# A nanobody against a NifB/NifX family protein

The target was a NifB/NifX family molybdenum-iron cluster-binding protein from Butyricicoccus, or possibly one domain of it. The site comprised a strand, nearby loops and the face of an adjacent helix.

Target sequence: MKIAAAYDNGTVCQDFAQTKQFKLYTIEDDHISQMEIVDVAGDPAQCLKQHGAGLLVCGKLDMMQQMALIQAGIAPFPGAYGEADMQVGALFVRMLESEKQEKQQQDACPTPEEGGCASCAHRDACQEYGK

Starting nanobody sequence: QVQLQESGGGLVQAGDSLRLSCAASGRIDDSTAFGWFRQAPGKEREFVAGIKNGGLFIHYADFVKGRFTISRDNVKNTVYLQMNSLKPEDTAVYYCAATDKLDNFEPEEEYDYWGQGTQVTVSS

Computed backbone of the complex, before any changes:
Amino acid sequence: MKIAAAYDNGTVCQDFAQTKQFKLYTIEDDHISQMEIVDVAGDPAQCLKQHGAGLLVCGKLDMMQQMALIQAGIAPFPGAYGEADMQVGALFVRMLESEKQEKQQQDACPTPEEGGCASCAHRDACQEYGK
Amino acid sequence: QVQLQESGGGLVQAGDSLRLSCAASGRIDDSTAFGWFRQAPGKEREFVAGIKNGGLFIHYADFVKGRFTISRDNVKNTVYLQMNSLKPEDTAVYYCAATDKLDNFEPEEEYDYWGQGTQVTVSS
């Protein structure tokens, strides 16, 4: 799976409509293994899908753009700024932390019946981890 | 300004392991990217492995195939290349390189600072 960033000469492009490049990050279990810059060709959401992106770090995103990305199977993370590598790295670290907490919650739940983690003190940590 | 000094090269036999070190000094932080390159006699210098963002980003050339591991001690600002299962074709001068701004790991043009190199010789 890949994370994409809306890319402008080292930084996250602040207006998604003006984005001319994506930087693609190939993720492994515990690190980011590749970086690649591609030009936006045609529809941005389809461009991202064709390159295998599942997540997008970007700046300002309007509602129609967000819906188009979600329909293409891409989870957007708008409102990012600064260096693209740092913002994507931060997102990746959050994903690793969420996976760790999800595993701990599965192991820590005292009743492994139907409804699993729903009753645990870690309920917030069980929700939405599949995003 | 970054200064790099490689060490740990030498003569070993095929199948042996060797650990290279790259001591970095100057303006170094977690965002500094490092790479290992090598140049065999009569060949162009080629990328071996790279590391950036404190170890969160790691990339290997295809020929490595799991035999080498790059790592960084962020306290000592030392980058390591652990080389296992060495082959005669790994014989080369190994260079440490660094930069503050890296878009791609593999092109040597991305790296601003270079060490002097350390010789690794693998006999059959």
């Amino acid at each position: 799976m890949k994370i994409a960033a809306a890319y402008d000469n080292g930084t996250v492009c602040q207006d998604f409509a003006q984005t001319k490049q994506f930087k693609l990050y190939t993720i492994e279990d515990d690190h980011i293994s590749q970086m690649e810059i591609v030009d936006v060709a045609g529809d941005p959401a389809q461009c991202l899908k064709q390159h295998g992106a599942g997540l997008l770090v970007c700046g300002k995103l309007d509602m129609m753009q967000q819906m188009a990305l979600i329909q293409a199977g891409i989870a957007p993370f708008p409102g990012a700024y600064g260096e693209a590598d740092m913002q994507v790295g931060a997102l990746f670290v959050r994903m690793l932390e969420s996976e760790k907490q999800e595993k701990q919650q599965q192991d820590a739940c005292p009743t492994p019946e139907e409804g699993g983690c729903a009753s645990c003190a870690h309920r917030d940590a069980c929700q939405e981890y599949g995003k | 300004q970054v200064q790099l000094q490689e060490s740990g090269g030498g003569l070993v036999q095929a199948g042996d392991s060797l650990r290279l070190s790259c001591a970095a000094s100057g303006r170094i932080d977690d965002s500094t990217a490092f790479g290992w390159f090598r140049q065999a006699p009569g060949k162009e210098r080629e990328f071996v492995a790279g590391i950036k963002n404190g170890g969160l980003f790691i990339h290997y050339a295809d020929f490595v195939k799991g035999r080498f591991t790059i790592s960084r001690d962020n306290v000592k600002n030392t980058v390591y290349l652990q080389m296992n299962s060495l082959k005669p074709e790994d014989t080369a001068v190994y260079y440490c390189a660094a930069t503050d701004k890296l878009d791609n790991f593999e092109p040597e043009e991305e790296y601003d600072y270079w060490g002097q190199g350390t010789q690794v010789t693998v006999s059959s």

Residues are numbered sequentially along each chain, with no antibody numbering scheme. All structures and outcomes here came from a structural model and remain unverified predictions.

The starting binder used CDR2 to contact the target's strand around Ile32 and its helix from Asp85 to Val93. CDR3 reached the target's Tyr7, Lys23, Met35 and Ile37.

## CDR2 along the strand and helix

Bearing I58L, the binder was predicted to bind the target more strongly. Like the isoleucine before it, Leu58 lay against the target's His31 and made a backbone hydrogen bond with Ile32. Elsewhere, the binder's Lys101 gained contact with target Asn9, while its Lys52 lost contact with Met35. The unchanged local contacts did not explain the gain, though moving the side-chain branch away from the backbone may have eased the fit. This design became the running best.

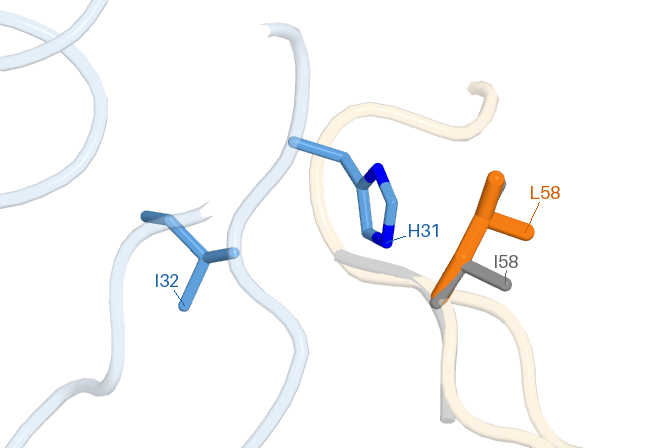
I58L beside target His31 and Ile32, with the old side chain gray, the new one orange and target residues blue. Each close-up shows one of several predicted models, with close polar atoms joined by dashes; the discussion ignores those that don't recur across predictions.

The modelled complex with the L56Y variant was far weaker than the running best. The binder's Leu56 had rested on Gly89, Phe92 and Val93 of the target helix. Tyrosine kept the backbone hydrogen bond to Ile32 but lost Gly89, and the binder's Lys101 no longer packed on Asn9. Glycine leaves a shallow hollow on a helix, which leucine probably filled better than a flat ring could.

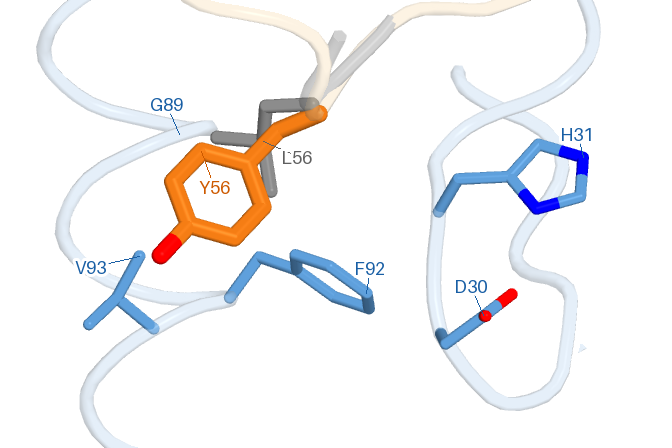
L56Y with target Asp30, His31, Gly89, Phe92 and Val93.

The model suggested that F57T left affinity far lower than before. The binder's Phe57 had sat between strand and helix, touching target Tyr25, Ile32, Met35, Asp85 and Gly89. With threonine, the binder could not be placed reliably. A small polar side chain presumably left this largely hydrophobic pocket unfilled.

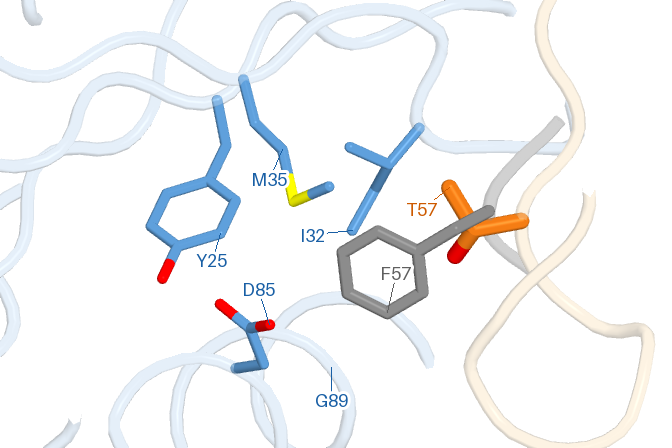
F57T laid onto the earlier pose, with target Tyr25, Ile32, Met35, Asp85 and Gly89.

The binder with L56I+L58I was expected to bind less avidly than the running best. Ile56 touched target Ile32 and Val93 but gave up Gly89 and Phe92, while Ile58 kept the contacts of Leu58. The binder's His59 also lost its packing on Gln34, and Lys101 left Asn9. Both mutations may have contributed, since one reduced contact with the helix and the other undid the earlier gain.

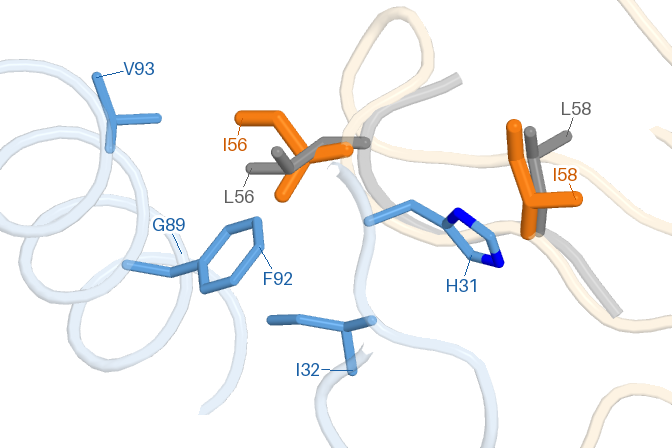
L56I+L58I with target His31, Ile32, Gly89, Phe92 and Val93.

## Strand and loop contacts of CDR2 and CDR3

After H59N+K101F, the binder was predicted to bind more loosely. In CDR2, Asn59 preserved histidine's hydrogen bond to the backbone of target Ser33, but leaned on Ser33 in place of Gln34. In CDR3, Lys101 had hydrogen-bonded to target Asn9, whereas phenylalanine, with no side-chain donor, found no lasting partner. The cost could not be assigned to either mutation alone.

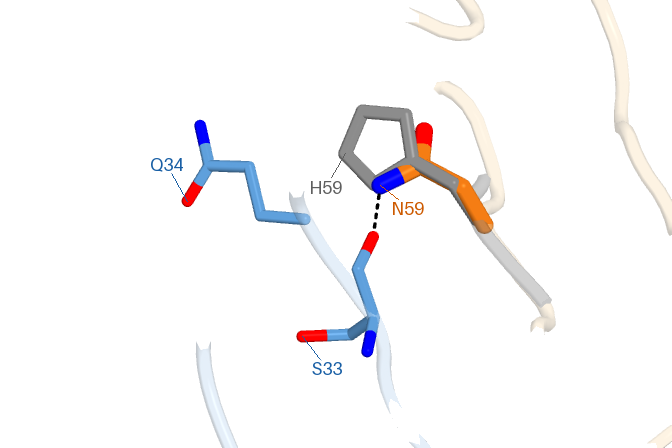
The H59N mutation with target Ser33 and Gln34.

Bearing L58V, the binder was computed to bind much less strongly. Valine retained the contact with target His31 and the backbone bond to Ile32, although Lys101 lost its packing on Asn9. These changes hardly explained so large a drop. Valine and isoleucine both branch at the beta carbon and both trailed leucine, suggesting that this shape fitted poorly here.

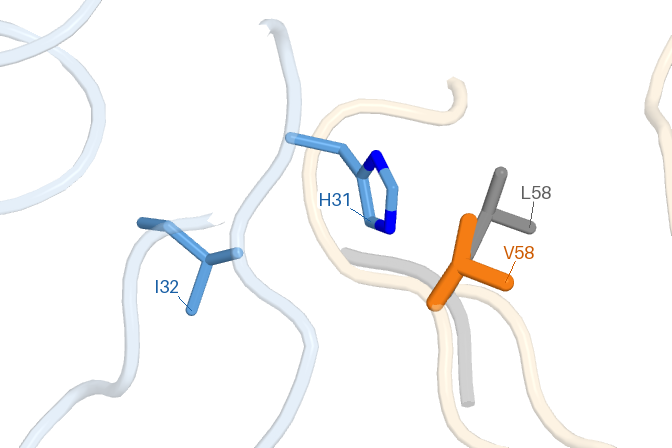
L58V with target His31 and Ile32.

## The pocket and helix around Asp85

The F57Y variant formed a predicted complex far less tight than the running best. Tyr57 still touched target Tyr25, Ile32 and Met35 and hydrogen-bonded to the backbone of Asp85, but it lost Gly89. The pose shifted, and the binder's Lys101 no longer lay against Asn9. The pocket apparently had no room for an added hydroxyl, even one that found a partner.

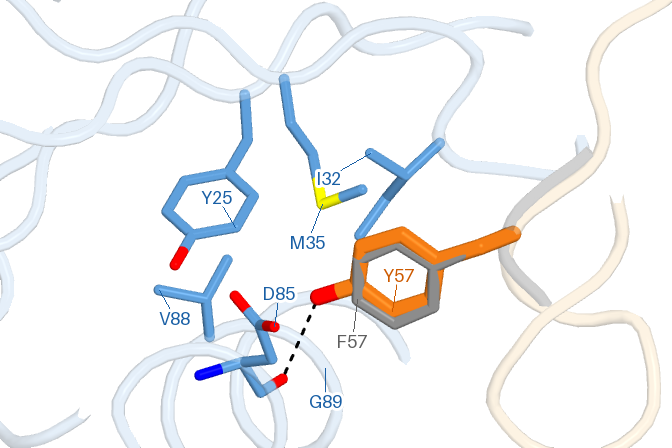
F57Y with target Tyr25, Ile32, Met35, Asp85, Val88 and Gly89.

According to the model, N53F raised affinity for the target. The binder's Asn53 in CDR2 had only grazed target Met86, whereas phenylalanine packed against both Asp85 and Met86. The ring probably covered nonpolar surface that asparagine had left exposed, and methionine's flexible thioether side chain is a good partner for aromatics. The mutation was carried forward.

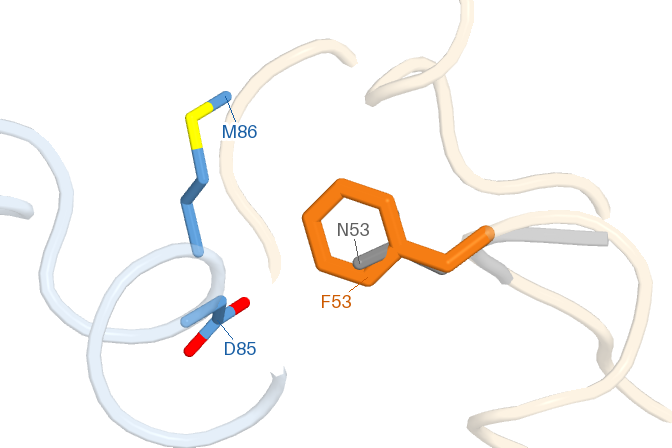
N53F with target Asp85 and Met86.

With F53W, the binder was expected to bind less avidly than the running best. Tryptophan touched the same target residues, Asp85 and Met86, so the contacts gave no clear reason. The larger ring may have sat less comfortably on a patch that phenylalanine already covered.

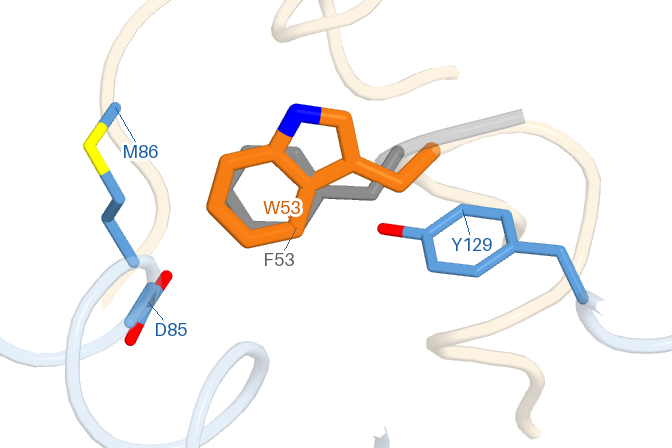
F53W with target Asp85, Met86 and Tyr129.

After L56F+F57E, predicted binding was far looser. No dependable pose emerged to replace the helix contacts of Leu56 and the pocket contacts of Phe57. Burying glutamate among hydrophobic residues and beside target Asp85 would be costly, and a ring at position 56 had already fared badly as tyrosine. Either mutation could have been responsible.

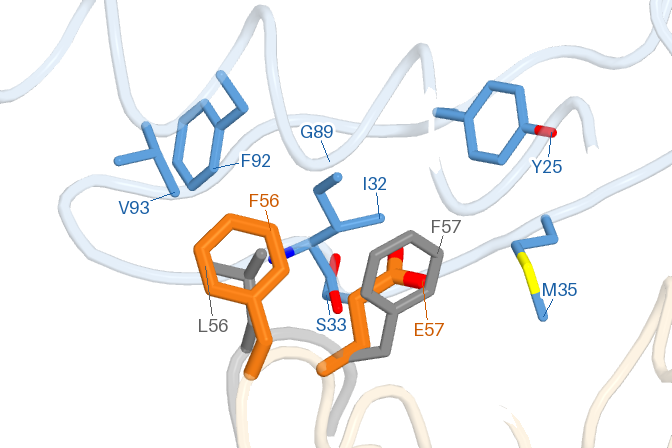
L56F+F57E laid onto the earlier pose, with target Tyr25, Ile32, Ser33, Met35, Gly89, Phe92 and Val93.

Bearing G55V, the binder was predicted to bind with about the same strength. Glycine and valine alike only brushed target His31, so this CDR2 position seemed to lie at the margin of the interface. The binder's Lys52 gained a salt bridge to Glu83, while its Asp103 lost one to Lys23. Gly55 was retained.

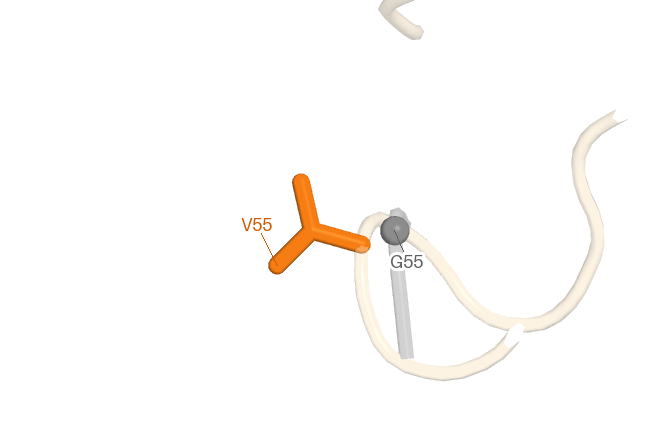
G55V, with no target residue close enough to be drawn.

The computed complex with the F53R variant was much weaker than the running best. Arginine gave up phenylalanine's packing on target Asp85 and Met86 and made no stable contact of its own, despite the nearby negative charge. The patch appeared to favor nonpolar cover, perhaps because the binder's Lys52 already paired with Asp85.

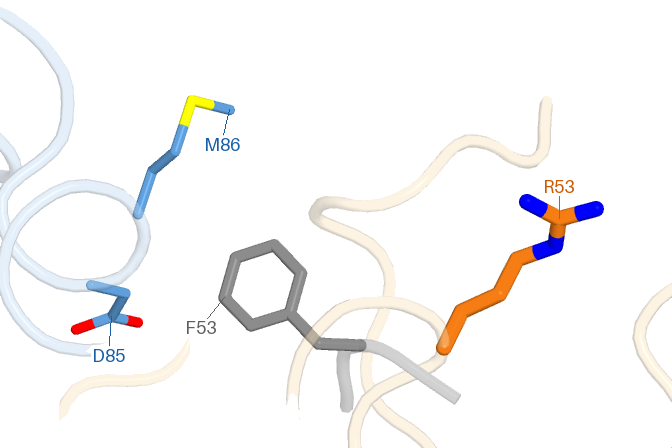
F53R with target Asp85 and Met86.

## The two ends of the strand

The model suggested that L58R+N104Y left affinity higher than before. Arg58 kept leucine's contacts and added a salt bridge to target Asp30 and a hydrogen bond to His31. In CDR3, Asn104 had scarcely reached target Met35, while Tyr104 lay against Glu36 and Ile37 and hydrogen-bonded to the Ile37 backbone. The binder's His59 also gained a hydrogen bond to Gln34, and Phe105 packed on that same residue. Both ends of the strand thus had new partners, though the share owed to each mutation was unknown. The pair entered the running best.

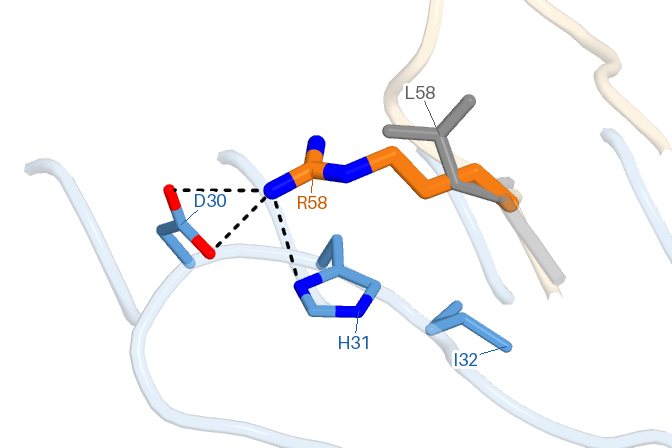
The L58R mutation with target Asp30, His31 and Ile32.

## CDR2 around Ile32

The binder with L56I, this time alone, was expected to bind less avidly than the running best. Isoleucine preserved the backbone bond to target Ile32 and the contact with Val93, but lost Gly89 and Phe92. The two side chains have the same atoms, so leucine's more distant branch probably accounted for its better reach across the helix.

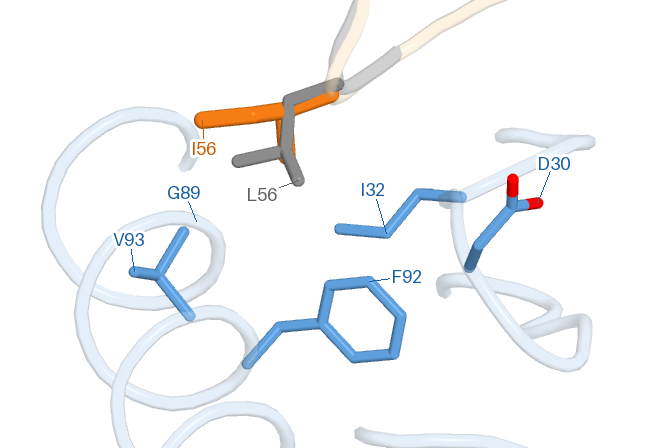
L56I with target Asp30, Ile32, Gly89, Phe92 and Val93.

After R58I, the binder was predicted to bind more loosely. Isoleucine still touched target His31 and paired with the Ile32 backbone, but the Asp30 salt bridge and His31 hydrogen bond disappeared. In CDR3, Lys101 lost its packing on Asn9, Tyr104 its bond to Ile37, and Phe105 its contact with Gln34. This supported a role for arginine's polar tip, although isoleucine had also trailed leucine, so shape may have mattered too.

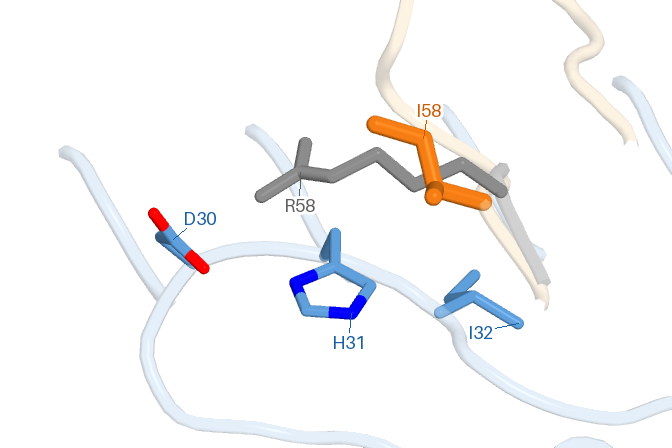
R58I with target Asp30, His31 and Ile32.

Bearing F57L, the binder was predicted to bind far less strongly. Leucine reached target Ile32 and Asp85 but lost Tyr25, Met35 and Gly89, and the binder's Phe105 came away from Gln34. Hydrophobicity alone seemed insufficient, with the full phenyl ring needed to span the pocket.

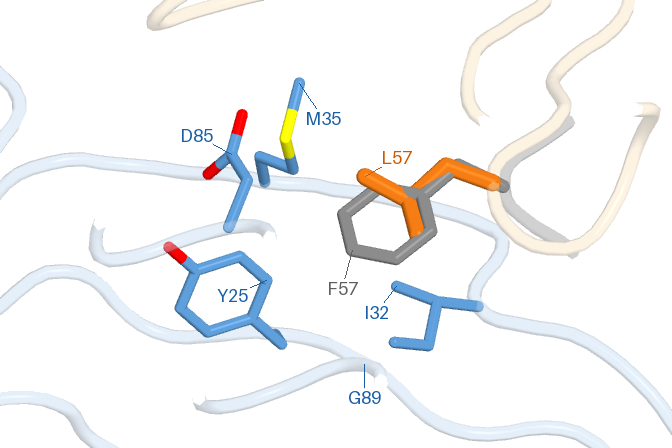
F57L with target Tyr25, Ile32, Met35, Asp85 and Gly89.

## What the target wants from a binder

The best design overall carried N53F+I58R+N104Y relative to the start. It was predicted to bind far more strongly than the starting nanobody, with a confidently modelled interface.

Best design sequence: QVQLQESGGGLVQAGDSLRLSCAASGRIDDSTAFGWFRQAPGKEREFVAGIKFGGLFRHYADFVKGRFTISRDNVKNTVYLQMNSLKPEDTAVYYCAATDKLDYFEPEEEYDYWGQGTQVTVSS

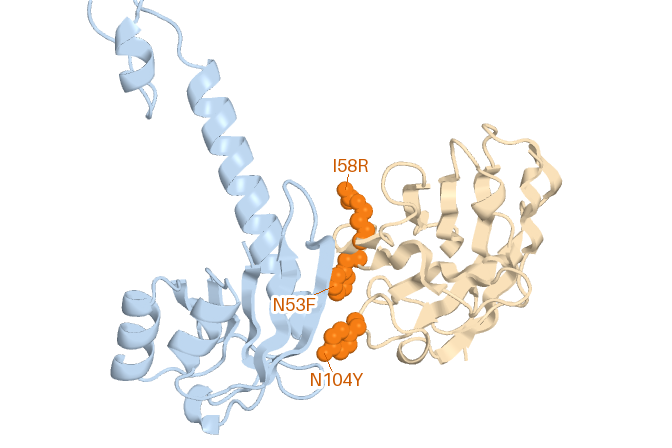
The whole final complex, with the target pale blue, the binder pale orange and side chains that differ from the start as orange spheres.

The predictions favored a closely fitted hydrophobic center in CDR2. The binder's Phe57 filled the pocket between strand and helix, Leu56 covered target Gly89, Phe92 and Val93, and Phe53 lay over Asp85 and Met86. Backbone hydrogen bonds from positions 56 and 58 held the loop against target Ile32.

Around this center, the favored design placed Arg58 against target Asp30 and His31, and Tyr104 along Glu36 and Ile37, although these two were introduced only together. It retained polar contacts from the binder's Lys52 to Asp85, His59 to Ser33 and Gln34, Lys101 to Asn9, and Asp103 to Tyr7 and Lys23. Position 55 tolerated valine without benefit.

The predictions argued against smaller or more polar replacements for Phe57, tyrosine or isoleucine at 56, tryptophan or arginine at 53, and beta-branched residues at 58. At the center of this site, even a chemically similar side chain fared worse when its shape differed.